Interviewer: How does a binder cover a greasy patch of helix and strand while accommodating the polar groups around it? That is the problem on the MGS-like domain of Burkholderia mallei PurH, a bifunctional purine biosynthesis protein.

The target is: MIKQALISVSDKTGIVDFAKALSALGVKLLSTGGTAKLLADAGLPVTEVADYTGFPEMLDGRVKTLHPKVHGGILARRDLPEHMQALEAHGIPTIDLLVVNLYPFVQTIAKDDCTLADAIENIDIGGPTMLRSAAKNHRDVTVVV

The starting 75-residue minibinder is: RRRLSPEDWERLRSLLDRLFDRYGNGDPDLFAALSADELGFLSSNRQDFIVAILKSPDFSYGAASAIIRGLRENR

This is the structural model for those sequences.
Amino acid sequence: MIKQALISVSDKTGIVDFAKALSALGVKLLSTGGTAKLLADAGLPVTEVADYTGFPEMLDGRVKTLHPKVHGGILARRDLPEHMQALEAHGIPTIDLLVVNLYPFVQTIAKDDCTLADAIENIDIGGPTMLRSAAKNHRDVTVVV
Amino acid sequence: RRRLSPEDWERLRSLLDRLFDRYGNGDPDLFAALSADELGFLSSNRQDFIVAILKSPDFSYGAASAIIRGLRENR
């Protein structure tokens, strides 16, 4: 059952209409950054990840989704009562759908105007880490890239 | 929770393939050719069908949006 989706995409083509379709099914939407603003501007009930976790975005955005409320919601096996009880005890809802696309690092560093500082700040950590968690729990979490 | 039989999964995939084909052909009413029995089957298996849409090799945001919207409209 898909109750909650986390949506964070670099290519925003078609994402508003897709998020509208999900919201119309009763799926709760989590998002961050430019994706969250785009969805909110479209009138969708979207929760910013910092508001969801109660923990602010830190370190120039390097720490956004690296939080137990995000990864616990992804990693919990829905068939195990002790996992679900742990989520309930800590107020962690499930995250059942990830809509993420990874910005390819190799293509970034191939640009003629890419400085070393630019390359470093374009190393994405949150997206790949969420995808690794979803892969580990592939029976309970759906991924769209 | 009871898993769908292989026959029921094939039925979901077959219905989904038809809907993706109709979307690709520009049909404005994706669900027009589905019988009441087929619509009832989708309604009874709605969550598995949504997951099948999302995992389809034919997935696009546009196609998925249209099929999900049609599923809501055809209850």
């Amino acid at each position: 059952m898909i109750k909650q989706a986390l949506i964070s995409v670099s290519d925003k083509t078609g994402i508003v209409d897709f998020a509208k379709a999900l919201s119309a099914l009763g799926v709760k939407l989590l998002s961050t950054g430019g994706t969250a603003k785009l969805l909110a501007d479209a009138g969708l009930p979207v929760t910013e990840v910092a508001d969801y976790t109660g923990f602010p975005e830190m370190l120039d955005g390097r720490v956004k989704t690296l939080h137990p409320k995000v990864h616990g919601g992804i990693l919990a096996r829905r068939d195990l009562p002790e996992h679900m009880q742990a989520l309930e005890a800590h107020g962690i809802p499930t995250i059942d759908l990830l809509v993420v696309n990874l910005y390819p690092f190799v293509q970034t560093i191939a640009k003629d105007d890419c400085t070393l500082a630019d390359a470093i700040e374009n190393i994405d950590i949150g997206g790949p880490t969420m995808l690794r968690s979803a892969a580990k729990n592939h029976r309970d979490v759906t991924v769209v890239v | 929770r009871r898993r769908l039989s292989p026959e029921d999964w094939e039925r979901l995939r077959s219905l989904l393939d038809r809907l993706f084909d109709r979307y690709g052909n520009g049909d404005p009413d994706l669900f027009a050719a589905l019988s009441a029995d087929e619509l009832g089957f989708l309604s009874s298996n709605r969550q598995d069908f949504i997951v099948a849409i999302l995992k389809s090799p034919d997935f696009s945001y546009g196609a998925a949006s249209a099929i999900i919207r049609g599923l809501r409209e055809n209850r």

Designer: Every structure and outcome here is a prediction, with no measured affinity behind it. Each candidate mutates the working design, the best binder so far, and is compared with it.

Interviewer: Take R to K at positions 46 and 72, with L to M at position 54.

Designer: R46 grazes target L25, L54 rests on target F18, L97, T142 and V144, and R72 meets target A24 and L25. The ranking is essentially unchanged, so the working design stays. M54 keeps the same partners, suggesting methionine fits. K46 has no lasting contact, and K72 touches only A24, without arginine's backbone hydrogen bond.

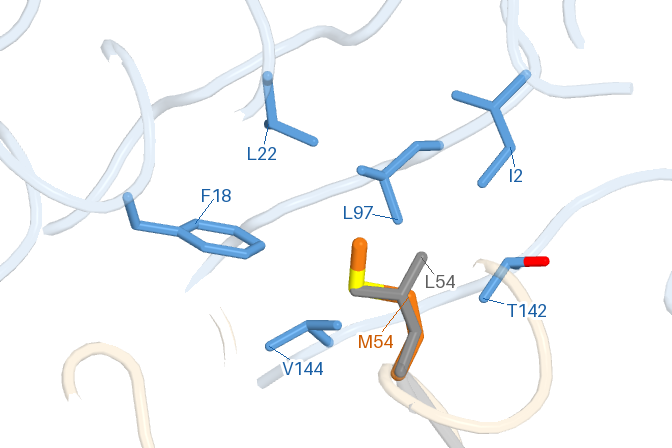
L to M at position 54, old side chain gray and new orange, with target F18, L97 and V144 in blue. Dashes in these pictures mark polar contacts in a single prediction; the description keeps to bonds found in a majority of the models.

Interviewer: What about V to I at position 51 and I to V at position 68?

Designer: V51 skims target I2 and T142, while I68, on helix 4, covers target A21 and L25. This ranks far lower. I51 skims only I2 and V68 keeps its partners, so the contacts hardly explain the drop.

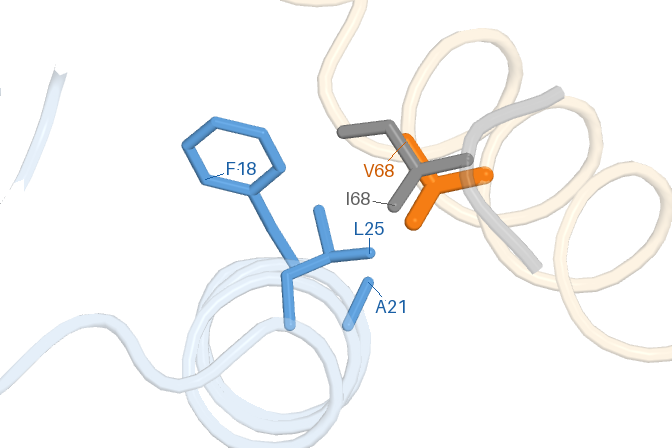
I to V at position 68, beside target A21 and L25.

Interviewer: And S to D at position 65, I to R at position 68, and R to Y at position 72?

Designer: These helix 4 residues line target D17, F18, A21, A24 and L25. The modelled interface deteriorates sharply, leaving no reliable placement. Aspartate may repel target D17, and arginine may bury charge against nonpolar side chains.

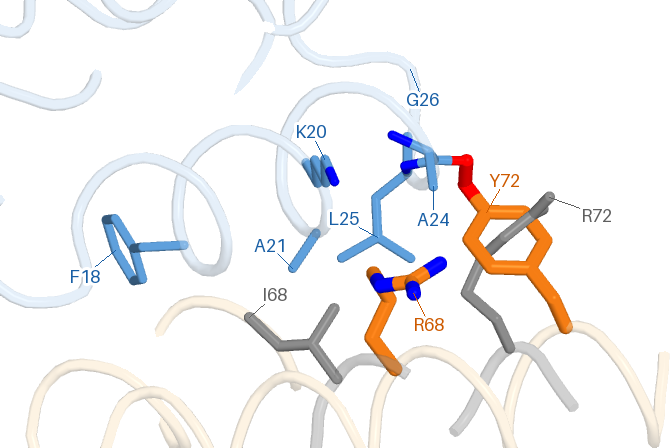
I to R at position 68 and R to Y at position 72, near target A21, A24 and L25.

Interviewer: L to I at position 54, K to R at position 55, and S to K at position 65?

Designer: L54 occupies the patch around target F18, K55 touches target T142, and S65 meets target D17. The candidate ranks far lower, and its docking is uncertain. Isoleucine's branching near the backbone might fit poorly, but no mutation is isolated.

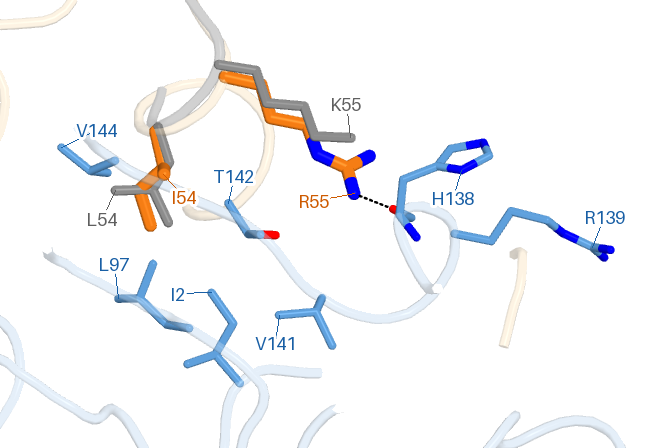
L to I at position 54 and K to R at position 55, near target L97 and T142.

Interviewer: What of F to L at position 59 and Y to L at position 61?

Designer: Loop residue F59 contacts target F18 and V144, and Y61 spans target G14, I15, F18, V99 and V144. The pair is predicted to diminish binding. L59 retains only V144, and L61 only I15 and F18, so the broad rings probably cover this surface better.

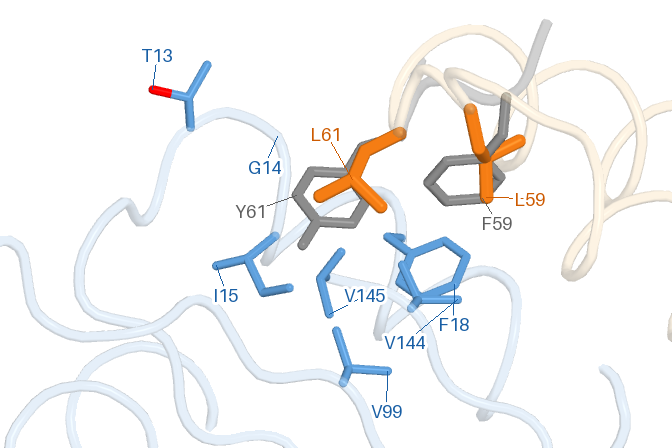
F to L at position 59 and Y to L at position 61, around target I15, F18 and V144.

Interviewer: V to Y at position 51, with S to I at position 65?

Designer: V51 brushes target I2 and T142; S65 touches target D17 and hydrogen bonds to the backbone of target F18. This ranks much lower, with no trustworthy pose. Either larger side chain could crowd the interface.

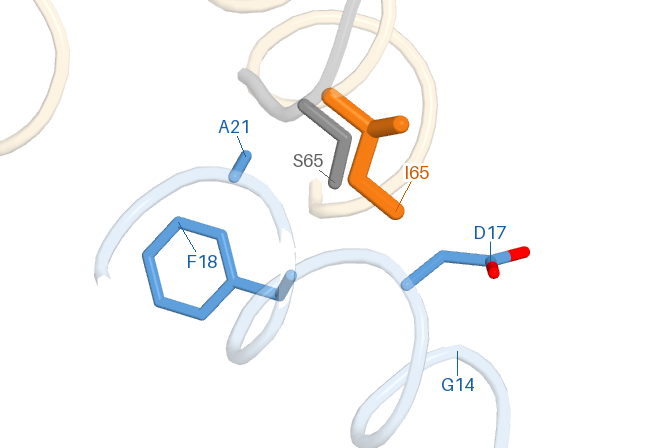
S to I at position 65, near target D17 and F18.

Interviewer: How about R to Q at position 3 and A to Y at position 64?

Designer: R3 has no stable contact, whereas A64 sits against target F18. The modelled interface deteriorates severely. The binder cannot be placed confidently, plausibly because tyrosine overfills alanine's space.

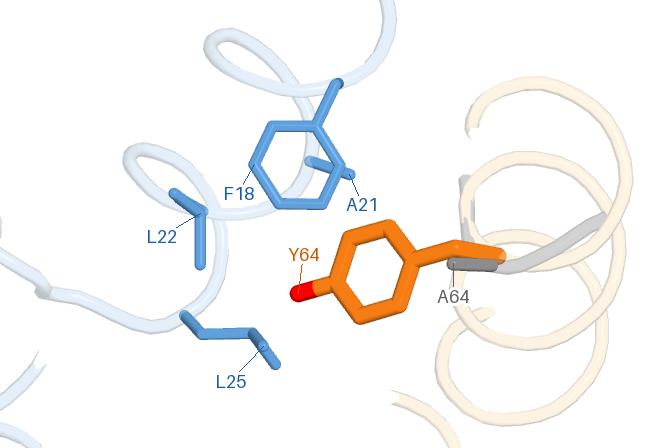
A to Y at position 64, beside target F18 and L22.

Interviewer: I to L at position 50 and R to L at position 72?

Designer: Both old residues touch target L25, and R72 also hydrogen bonds to the backbone of target A24. This ranks higher and becomes the working design. L50 adds target I2, as does the packing of binder Q47. L72 loses the hydrogen bond but still covers A24 and L25. Leucine's shape seems to suit this nonpolar surface, though the two effects are inseparable.

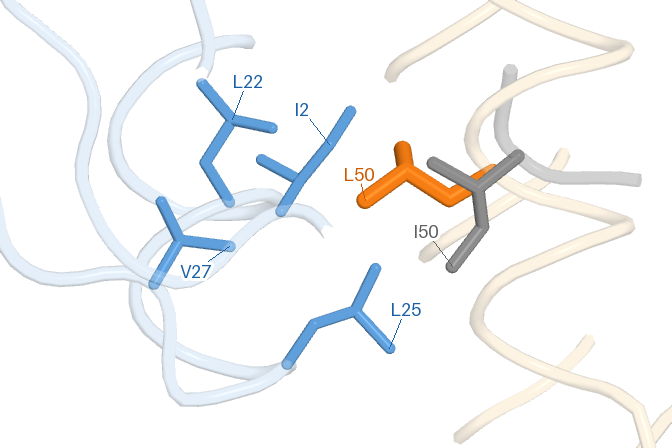
I to L at position 50, near target I2 and L25.

Interviewer: Then K to S at position 55 and S to Y at position 65?

Designer: K55 leans on target T142, and S65 on target D17. Binding is predicted to diminish. S55 loses its contact, Y65 keeps D17 without serine's hydrogen bond, and binder Y61 leaves target V144. The bulky ring may nudge helix 4.

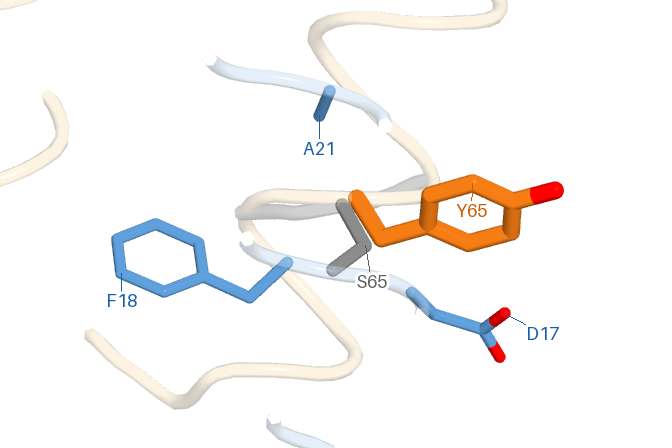
S to Y at position 65, beside target D17 and F18.

Interviewer: L to F at position 50 and L to Q at position 72?

Designer: Together these leucines cover target I2, A24 and L25. The candidate ranks lower. F50 additionally reaches target L22 and V27, and Q72 hydrogen bonds to the A24 backbone, but binder Q47 stops packing against I2. Touching more residues may not mean fitting better.

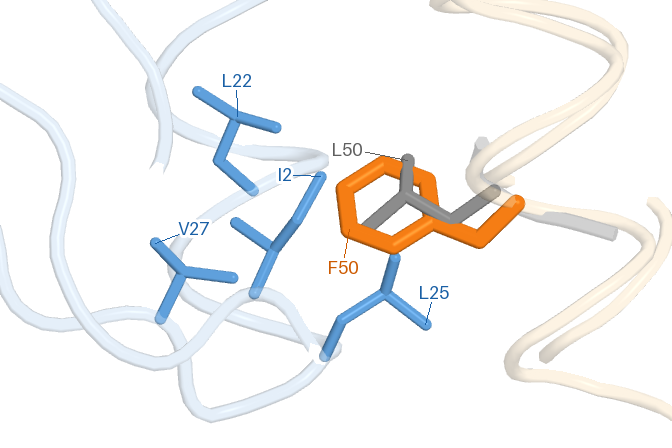
L to F at position 50, among target I2, L22, L25 and V27.

Interviewer: Consider Y to F at position 61, S to N at position 65, and I to V at position 68.

Designer: Y61 spreads around target I15 and F18, S65 meets target D17, and I68 covers target A21 and L25. The modelled interface deteriorates greatly. Packing partners persist, although N65 lacks serine's hydrogen bond. Both candidates with V68 fare badly, hinting that valine is too short.

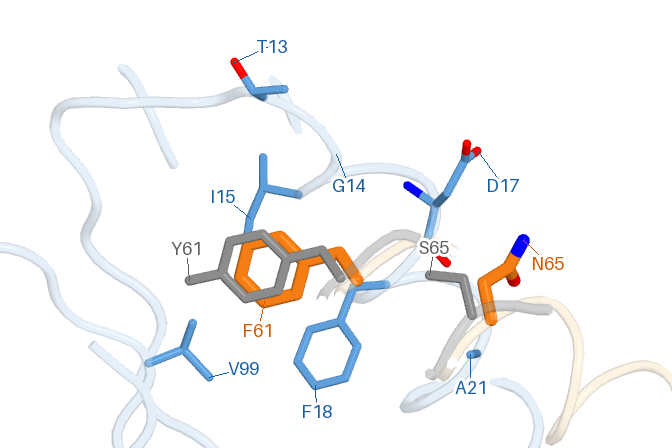
Y to F at position 61 and S to N at position 65, near target I15, D17 and F18.

Interviewer: R to P at position 3 and S to A at position 65?

Designer: R3 has no steady partner; S65 contacts target D17 and the backbone of target F18. The modelled interface improves, and both mutations carry forward. P3 stays unengaged, while A65 keeps D17 without the hydrogen bond. Binder Y61 trades target V144 for a hydrogen bond to the backbone of target V145. Small, helix-favoring alanine may seat helix 4 better, though proline could contribute.

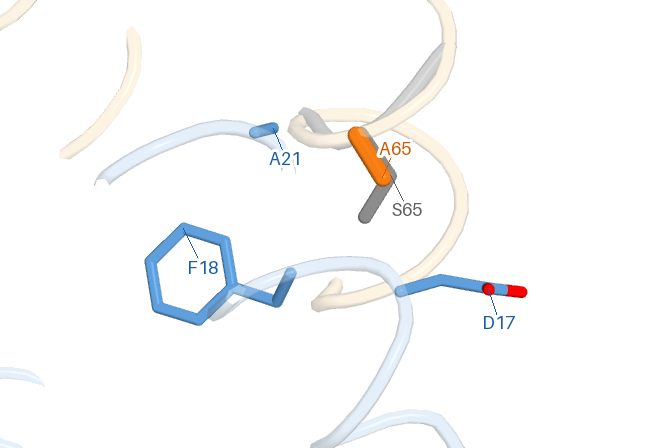
S to A at position 65, facing target D17 and F18.

Interviewer: What about R to P at position 46, Y to F at position 61, and I to L at position 68?

Designer: R46 grazes target L25, Y61 bonds to target V145, and I68 meets target A21 and L25. The ranking holds about level, and the working design stands. P46 makes no lasting contact, while F61 and L68 preserve their packing. F61 loses the hydrogen bond, suggesting the ring matters more than the hydroxyl.

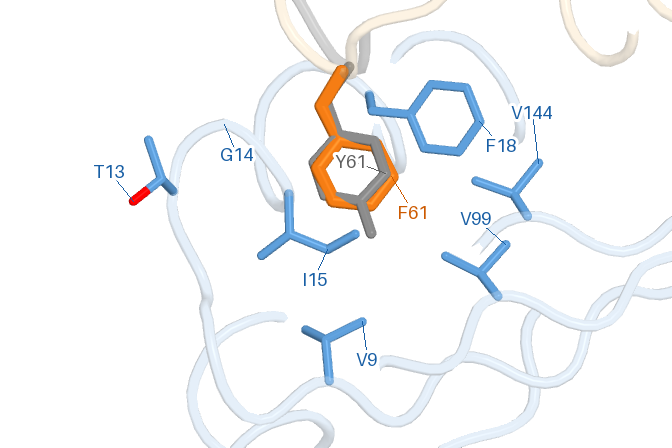
Y to F at position 61, among target G14, I15, F18 and V99.

Interviewer: L to S at position 50, R to F at position 69, and L to Y at position 72?

Designer: L50 now nestles among target I2, L22 and L25, R69 skims target D17, and L72 covers target A24 and L25. This ranks far lower, with no dependable pose. Serine probably leaves a greasy hollow unfilled, and the new rings may interfere too.

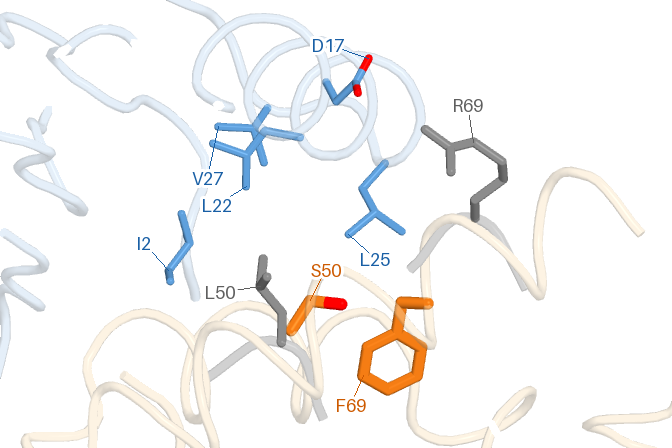
L to S at position 50 and R to F at position 69, overlaid on the earlier pose near target I2, D17 and L25.

Interviewer: And L to A at position 50 with A to G at position 64?

Designer: L50 fills that same hollow, and A64 abuts target F18. Predicted binding diminishes steeply. A50 only brushes target L25 and G64 scarcely reaches F18, although binder Y61 regains target V144. Lost packing is the likely cost, and glycine may also loosen the helix.

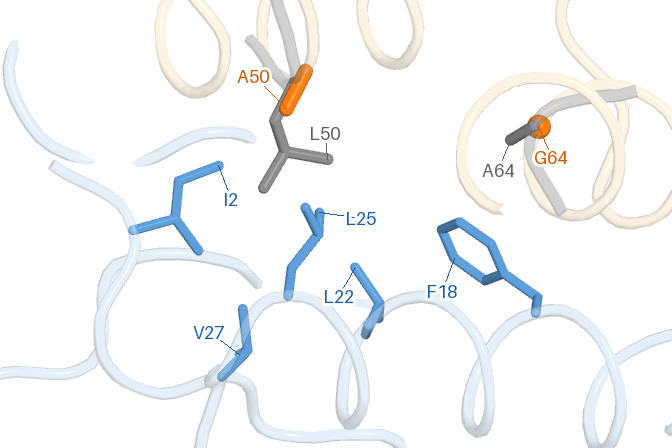
L to A at position 50 and A to G at position 64, near target F18 and L25.

Interviewer: E to R at position 10, V to Q at position 51, and G to E at position 62?

Designer: Of these, only V51 has a steady partner, target I2. The combination is predicted to boost binding and is kept. Q51 retains I2 and hydrogen bonds to target T142, E62 meets target G14, and R10 remains unengaged. Glutamine may suit this boundary between greasy and polar surface, but cannot take sole credit.

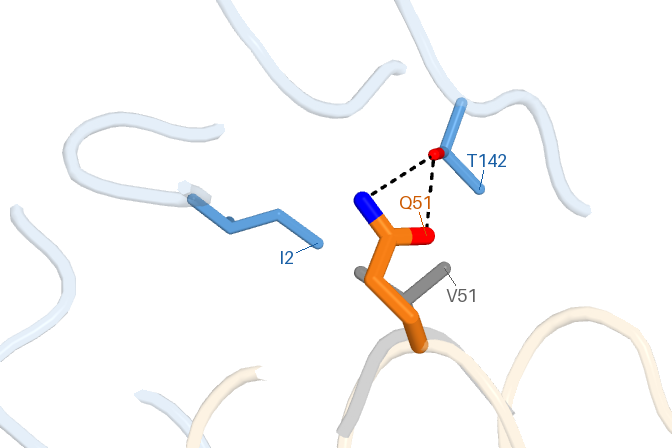
V to Q at position 51, beside target I2 and T142.

Interviewer: Which design is best overall?

Designer: That one, which ranks far higher than the start and has a confidently predicted interface. It carries the new residues P3, R10, L50, Q51, E62, A65 and L72.

Its sequence is: RRPLSPEDWRRLRSLLDRLFDRYGNGDPDLFAALSADELGFLSSNRQDFLQAILKSPDFSYEAAAAIIRGLLENR

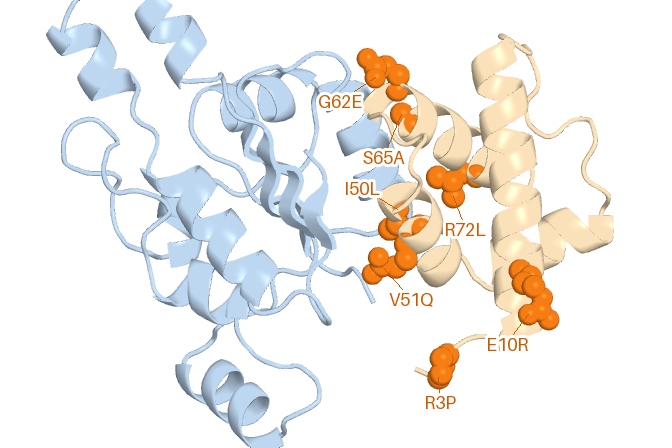
The final complex, target pale blue and binder pale orange, with side chains changed from the start as orange spheres.

Interviewer: So what does this target want from a binder?

Designer: The predictions favor a closely fitted nonpolar face on helices 3 and 4. Leucine suits position 50, against target I2, L22 and L25, and leucine or methionine suits position 54, by target F18 and L97. Aromatic rings at 59 and 61 surround F18, isoleucine or leucine at 68 covers target A21 and L25, and leucine at 72 continues that strip. Alanine suits 64 and 65, where the helices meet.

Polar groups appear useful where they find partners: binder Q47 with the target I2 backbone, Q51 with target T142, and Y61 with target N101 and the V145 backbone. The predictions disfavor bulk at 64 or 65, tiny or aromatic residues at 50, valine or arginine at 68, and removing the rings at 59 and 61. Since the mutations come in groups, each preference remains an inference.